# Mutating a minibinder against a cytochrome c family protein

The target is a cytochrome c family protein from Methylococcaceae.

Target sequence: MKHAALISMGLLFFATPAFAEENAAPQRREDVEQRRQELVPYNSAQALETFSKTVHGGVLHVVAKADNPEQVELIQSHLKKMAEEFRKGDFSSTMRMHGPDMPGLQQLKTAPADDIRYEYKPLPNGAQIHFSTEYPQYVQALHEWLDAQAKDHGNAQVPGHTEHHSGMSE

Starting binder sequence: MTFDENFIRIYLELMEAYEAIALERRADDPDMTDEEFSDLLYDYQSLAVMQAVREAAELEEAERR

Computed backbone of the complex, before any changes:
Amino acid sequence: MKHAALISMGLLFFATPAFAEENAAPQRREDVEQRRQELVPYNSAQALETFSKTVHGGVLHVVAKADNPEQVELIQSHLKKMAEEFRKGDFSSTMRMHGPDMPGLQQLKTAPADDIRYEYKPLPNGAQIHFSTEYPQYVQALHEWLDAQAKDHGNAQVPGHTEHHSGMSE
Amino acid sequence: MTFDENFIRIYLELMEAYEAIALERRADDPDMTDEEFSDLLYDYQSLAVMQAVREAAELEEAERR
Repeated sequence: MKHAALISMGLLFFATPAFAEENAAPQRREDVEQRRQELVPYNSAQALETFSKTVHGGVLHVVAKADNPEQVELIQSHLKKMAEEFRKGDFSSTMRMHGPDMPGLQQLKTAPADDIRYEYKPLPNGAQIHFSTEYPQYVQALHEWLDAQAKDHGNAQVPGHTEHHSGMSE
Repeated sequence: MTFDENFIRIYLELMEAYEAIALERRADDPDMTDEEFSDLLYDYQSLAVMQAVREAAELEEAERR
């Protein structure tokens, strides 16, 4: 095992990153949830938020846990606004919630207009945003970004349909 | 069992069933393109999410009694 290089500088860099990250994961999820409650207009404790990957990108679903028309309207208006912001390259809402250094985010922010589609769709009890692109590098960036979001929100990654559609990658 | 744990369990069961249905529909329609099949799966995924939320909420309500 090649540990000599780790020990030589490990004390200087070791004080913080790996240990803090492992102990910080539950705290980070709590911090993100608190910011979500402060930043979204709906009651986040009464909504399910899920992130799933697809062959060409992924889907964000936000669905109210109970029949509550006012909650549904707030969810729909919020996700519609988010999709509009994403189309303009404005990811400030996710950066306020998750911080500026999310995996994949820099590529998404600098993608040319219309290379990535952000399609809002209302649902009977919530809303969704469908992320899609023809470009493999942006599919990879979307997947990294969605995985990081799912981790921060404490939701298991909801399996998509990426593994069964090799013909769809074109 | 928490709402989230019930949701993911129910969602996975629903998606397994829906994927099987989607494959049957593709076998019955040899002209279905890869894009049409992907759209079908995307629609089923949204349906599974909504149904799993409803069922997980019902389980949580029943457990509170």

All structures and outcomes here are computed, and none has been confirmed by experiment.

Trial 1. The starting design is the first template, and F3Q replaces a phenylalanine in its first helix that rests against target L48 and K65. The predicted verdict is a greatly impaired binder, so the template stays. The variant cannot be placed reliably on the target. Glutamine probably lacks the broad nonpolar face needed to cover a leucine and the hydrocarbon stem of a lysine.

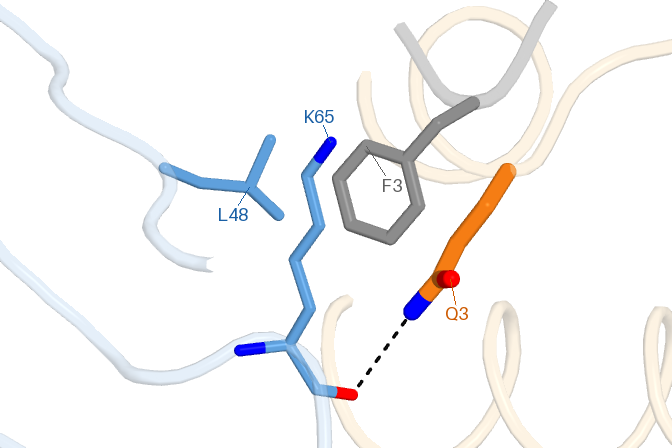
F3Q beside target L48 and K65, with the old side chain in gray, the new one in orange and target residues in blue. Dashes in these pictures mark polar contacts in a single prediction; the description keeps to bonds found in a majority of the models.

Trial 2. S38Q lengthens a serine in the second helix that only grazes target H161. The computed effect on binding is about neutral, and the mutation is not kept. Q38 brushes target V55 and H56 instead, apparently trading one marginal contact for others.

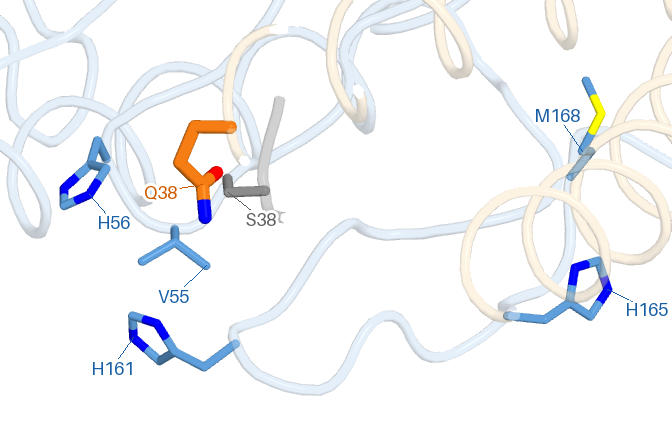
S38Q with target V55, H56, H161, H165 and M168.

Trial 3. Y11F removes the hydroxyl from a first-helix tyrosine that lies against target V158 and P159 and hydrogen-bonds to the P159 backbone. If tested, it is expected to fall far behind the template. No dependable bound arrangement emerges. Since phenylalanine keeps the ring, the hydroxyl's bond is the likely loss: such a directional contact can help fix a helix against a loop.

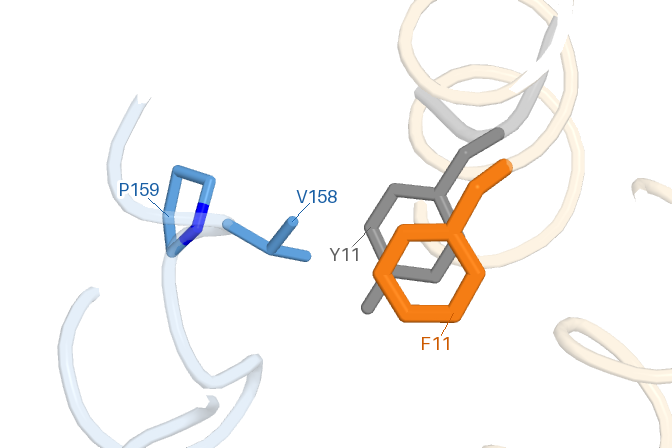
Y11F beside target V158 and P159.

Trial 4. F3R/P30V puts a charge in place of the ring that covers target L48 and K65, and changes a binder loop proline that has no lasting target contact. The variant is predicted to be far less able to bind and is set aside. Its position on the target is uncertain. The mutations are not separated, but losing F3 could suffice, as in trial 1, and arginine may also repel target K65.

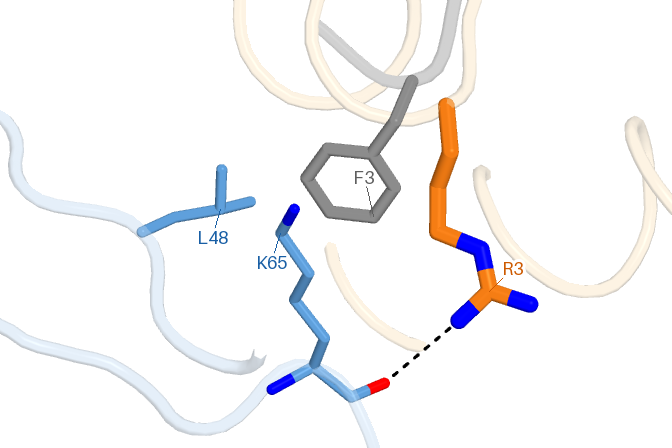
F3R beside target L48 and K65.

Trial 5. Q45T shortens a second-helix glutamine that hydrogen-bonds to target S52 and leans on target H61, both in strands. As modelled, it severely impairs binding, and Q45 stays. There is no trustworthy complex to inspect. Threonine is also polar, but is probably too short to reach the same partners.

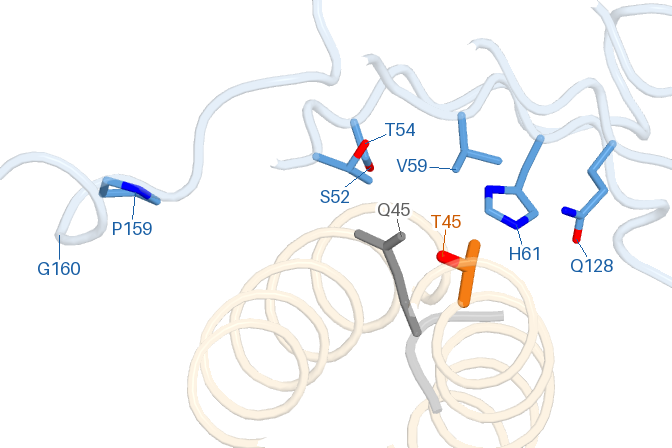
Q45T among target residues including S52, V59, H61 and Q128.

Trial 6. D4Q replaces a first-helix aspartate that only skims target L48 and N155. The predicted verdict is an improved binder, which becomes the template. Q4 hydrogen-bonds to target N155, plausibly helped by its longer reach and an amide that can both donate and accept. Elsewhere, binder M50 gains contact with target V63 and binder E60 forms a salt bridge with target K65, so the benefit may not be wholly local.

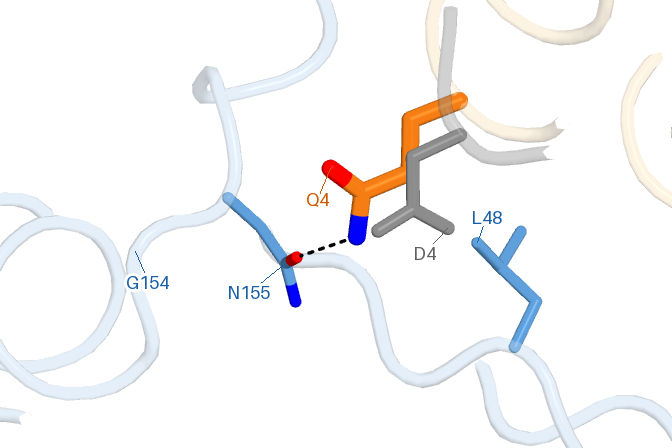
D4Q with target L48, G154 and N155.

Trial 7. S38M/Y42D changes the serine that grazes target H161 and, a helical turn away, a tyrosine lying on target V59 and H130. The computed effect on binding is favorable, and both mutations enter the template. M38 settles against target H161 and H164, and D42 hydrogen-bonds to H161, while the bond from binder Q4 to target N155 drops out. Engaging this histidine-rich stretch may outweigh the lost aromatic contact, though neither mutation can be credited alone.

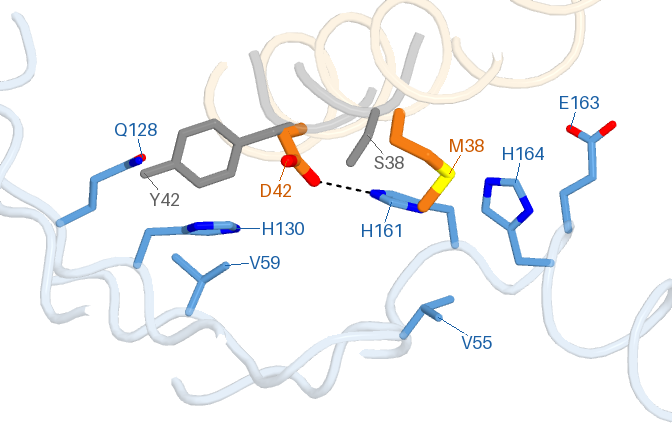
S38M/Y42D with target residues including V59, H130, H161 and H164.

Trial 8. M50I puts a branched side chain in place of a second-helix methionine that touches target V63, L123 and P124. It is expected to come out roughly level with the template, which keeps M50. I50 meets the same target residues, suggesting that this nonpolar patch accepts either shape.

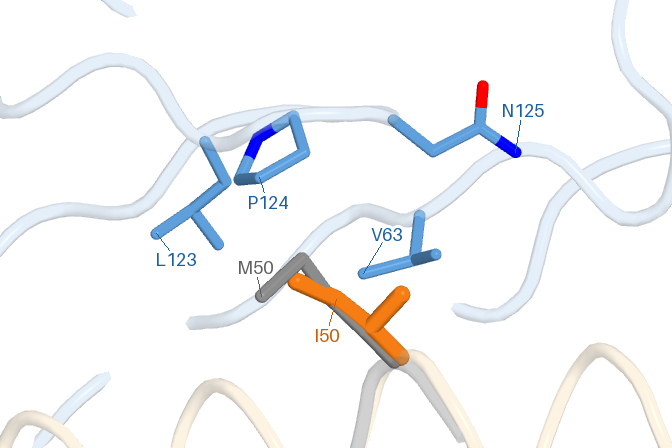
M50I with target V63, L123, P124 and N125.

Trial 9. S46D adds a negative charge at a second-helix serine that hydrogen-bonds to target H61 and Q128. The variant is predicted to be better able to bind and becomes the template. D46 keeps those bonds, forms a salt bridge with target K121 and rests against target L123, although binder M38 loses its packing against target H161. The gain probably comes from pairing with the lysine while still satisfying the serine's polar partners.

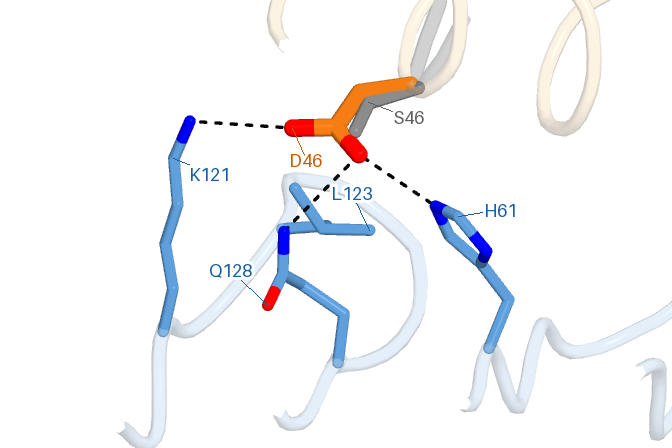
S46D with target H61, K121, L123 and Q128.

Trial 10. Q4S/E60W alters a glutamine that, in the current template, again hydrogen-bonds to target N155, along with the second-helix glutamate paired with target K65. In the prediction, binding suffers badly, and neither mutation is kept. The binder finds no well-defined placement. Serine may be too short and tryptophan cannot make a salt bridge, but their shares of the damage are unknown.

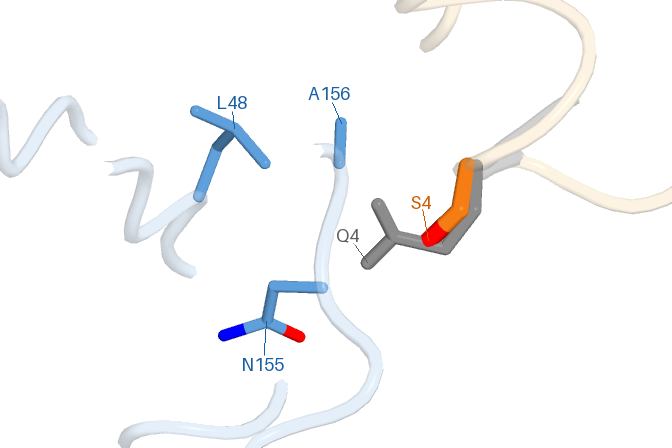
Q4S, overlaid on the template's pose, with target L48, N155 and A156.

Trial 11. D46L swaps in a similarly shaped, nonpolar side chain for the aspartate that engages target H61, Q128, K121 and L123. The variant is expected to trail the template by a wide margin, so D46 stays. No reliable complex is predicted. Leucine might suit target L123, but it can supply neither hydrogen bonds nor charge, which appear to matter more here.

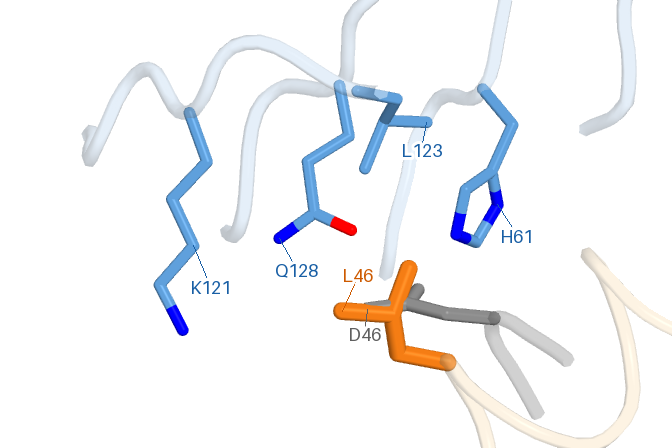
D46L with target H61, K121, L123 and Q128.

Trial 12. Q45S/D46A trims neighboring binder residues that together make polar contacts with target S52, H61, Q128 and K121. The binder is predicted to be much less able to bind, and the template is unchanged. S45 only skims target H61 and H161, and A46 retains just the contact with target L123. Binder Y11 also loses its bond to the backbone of target P159. This polar pair may therefore help position the other helix too, though the individual contributions are unresolved.

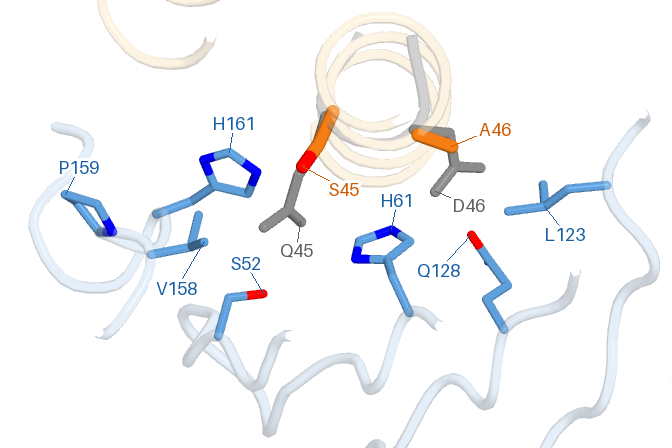
Q45S/D46A with target residues including S52, H61, L123, Q128 and H161.

Trial 13. F7V shrinks a first-helix phenylalanine that contacts target L48, in a strand, and target V158, in a loop. The predicted verdict is a much weaker binder, so F7 remains. V7 hardly reaches target L48, while binder I8 picks up contact with target V158. Hydrophobic character alone seems insufficient without the size to span strand and loop.

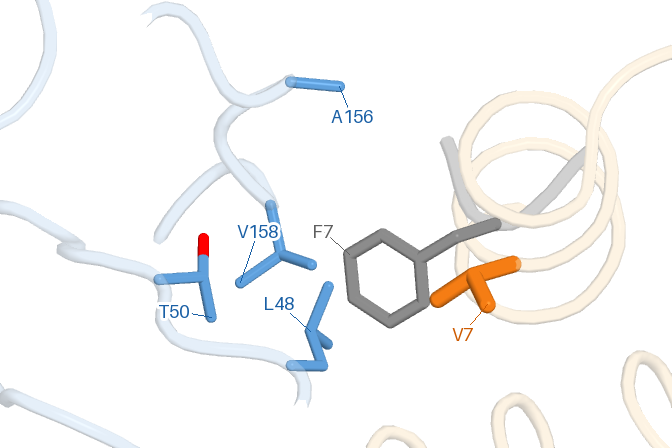
F7V with target L48, T50, A156 and V158.

Trial 14. Q4Y/F7A places a ring where glutamine bonds to target N155 and removes the ring that meets target L48 and V158. The computed effect on binding is unfavorable, and the pair is not adopted. A7 scarcely touches target L48, but Y4 lies against target L48 and N155 and hydrogen-bonds to the backbone of target A156. Binder M38 gains contact with target H161 and M168, and binder L41 with target H165, while binder A57 leaves target K65. The new contacts may partly offset the missing F7 ring, but Q4Y is not tried alone.

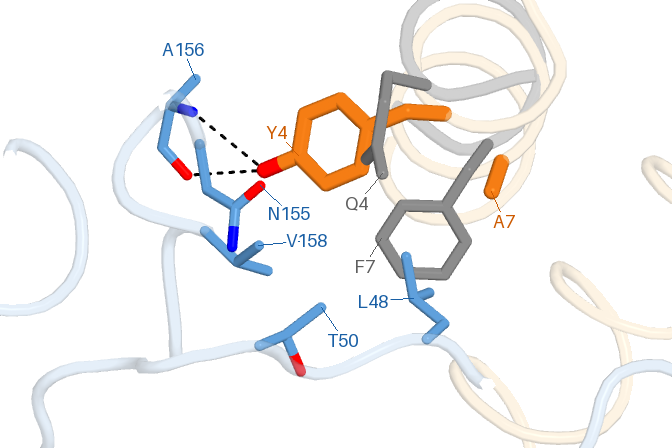
Q4Y/F7A with target L48, T50, N155, A156 and V158.

Trial 15. V49S puts a small polar residue in place of a second-helix valine seated against target H61. It is expected to finish well behind the template, a large loss, and V49 is retained. The bound geometry is too uncertain to assign new contacts. Serine probably gives up close nonpolar packing against the histidine ring.

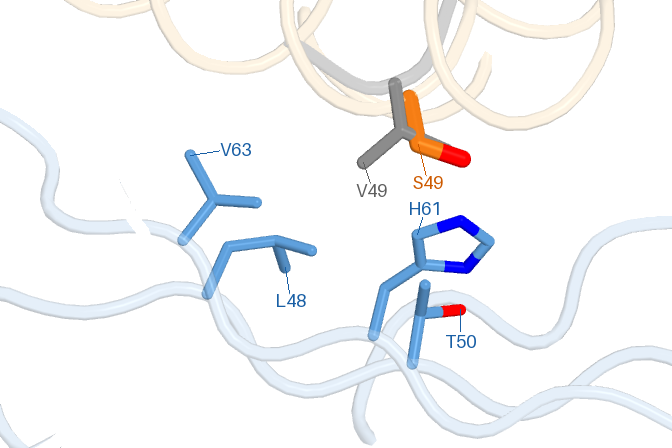
V49S, overlaid on the template's pose, with target L48, T50, H61 and V63.

Trial 16. E19Q/V53W neutralizes a first-helix glutamate that just brushes target H161 and enlarges a second-helix valine nestled among target L48, V63 and K65. As modelled, the pair sharply impairs binding and is dropped. No convincing placement results. Crowding by tryptophan is a plausible cause, although an effect of E19Q cannot be excluded.

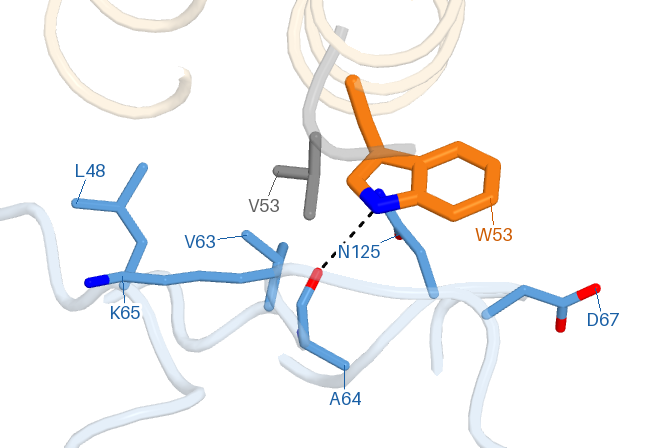
V53W with target residues including L48, V63 and K65.

The best design overall is the template set in trial 9. It carries D4Q/S38M/Y42D/S46D, has a confidently modelled interface, and is predicted to bind far better than the starting design.

Final binder sequence: MTFQENFIRIYLELMEAYEAIALERRADDPDMTDEEFMDLLDDYQDLAVMQAVREAAELEEAERR

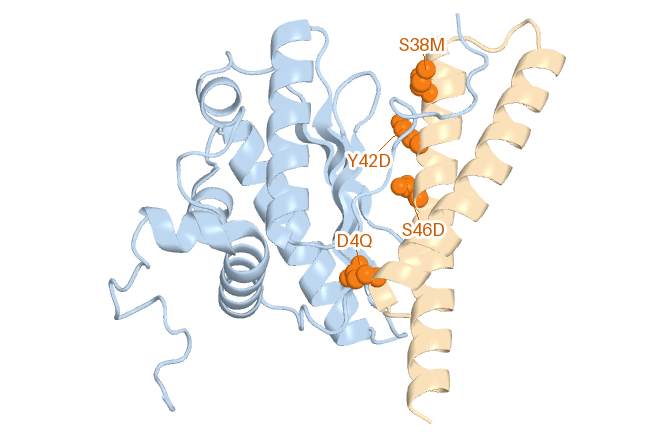
The whole final complex, with the target in pale blue, the binder in pale orange and the D4Q/S38M/Y42D/S46D side chains as orange spheres.

On the binder's first helix, the predictions favor large aromatic side chains: F3 against target L48 and K65, F7 spanning target L48 and V158, and Y11 with its hydroxyl bonded to the backbone of target P159. Glutamine is preferred to aspartate at binder position 4, where it reaches target N155.

On the second helix, they favor a polar cluster followed by compact nonpolar residues. Binder Q45 reaches target S52, while binder D46 bonds to target H61 and Q128 and joins binder D43 in pairing with target K121. Binder V49 and V53 fit against the target's strands, and position 50 takes methionine or isoleucine. Binder M38 and D42 are supported only as a pair, with D42 bonding to target H161 in the final complex. Binder E60 pairs with target K65, though its importance is not isolated.

The predictions argue against removing the rings at binder positions 3 and 7, dropping the Y11 hydroxyl, shortening Q45, making position 46 nonpolar or putting serine at 49. Less certainly, they also argue against a bulky side chain at 53.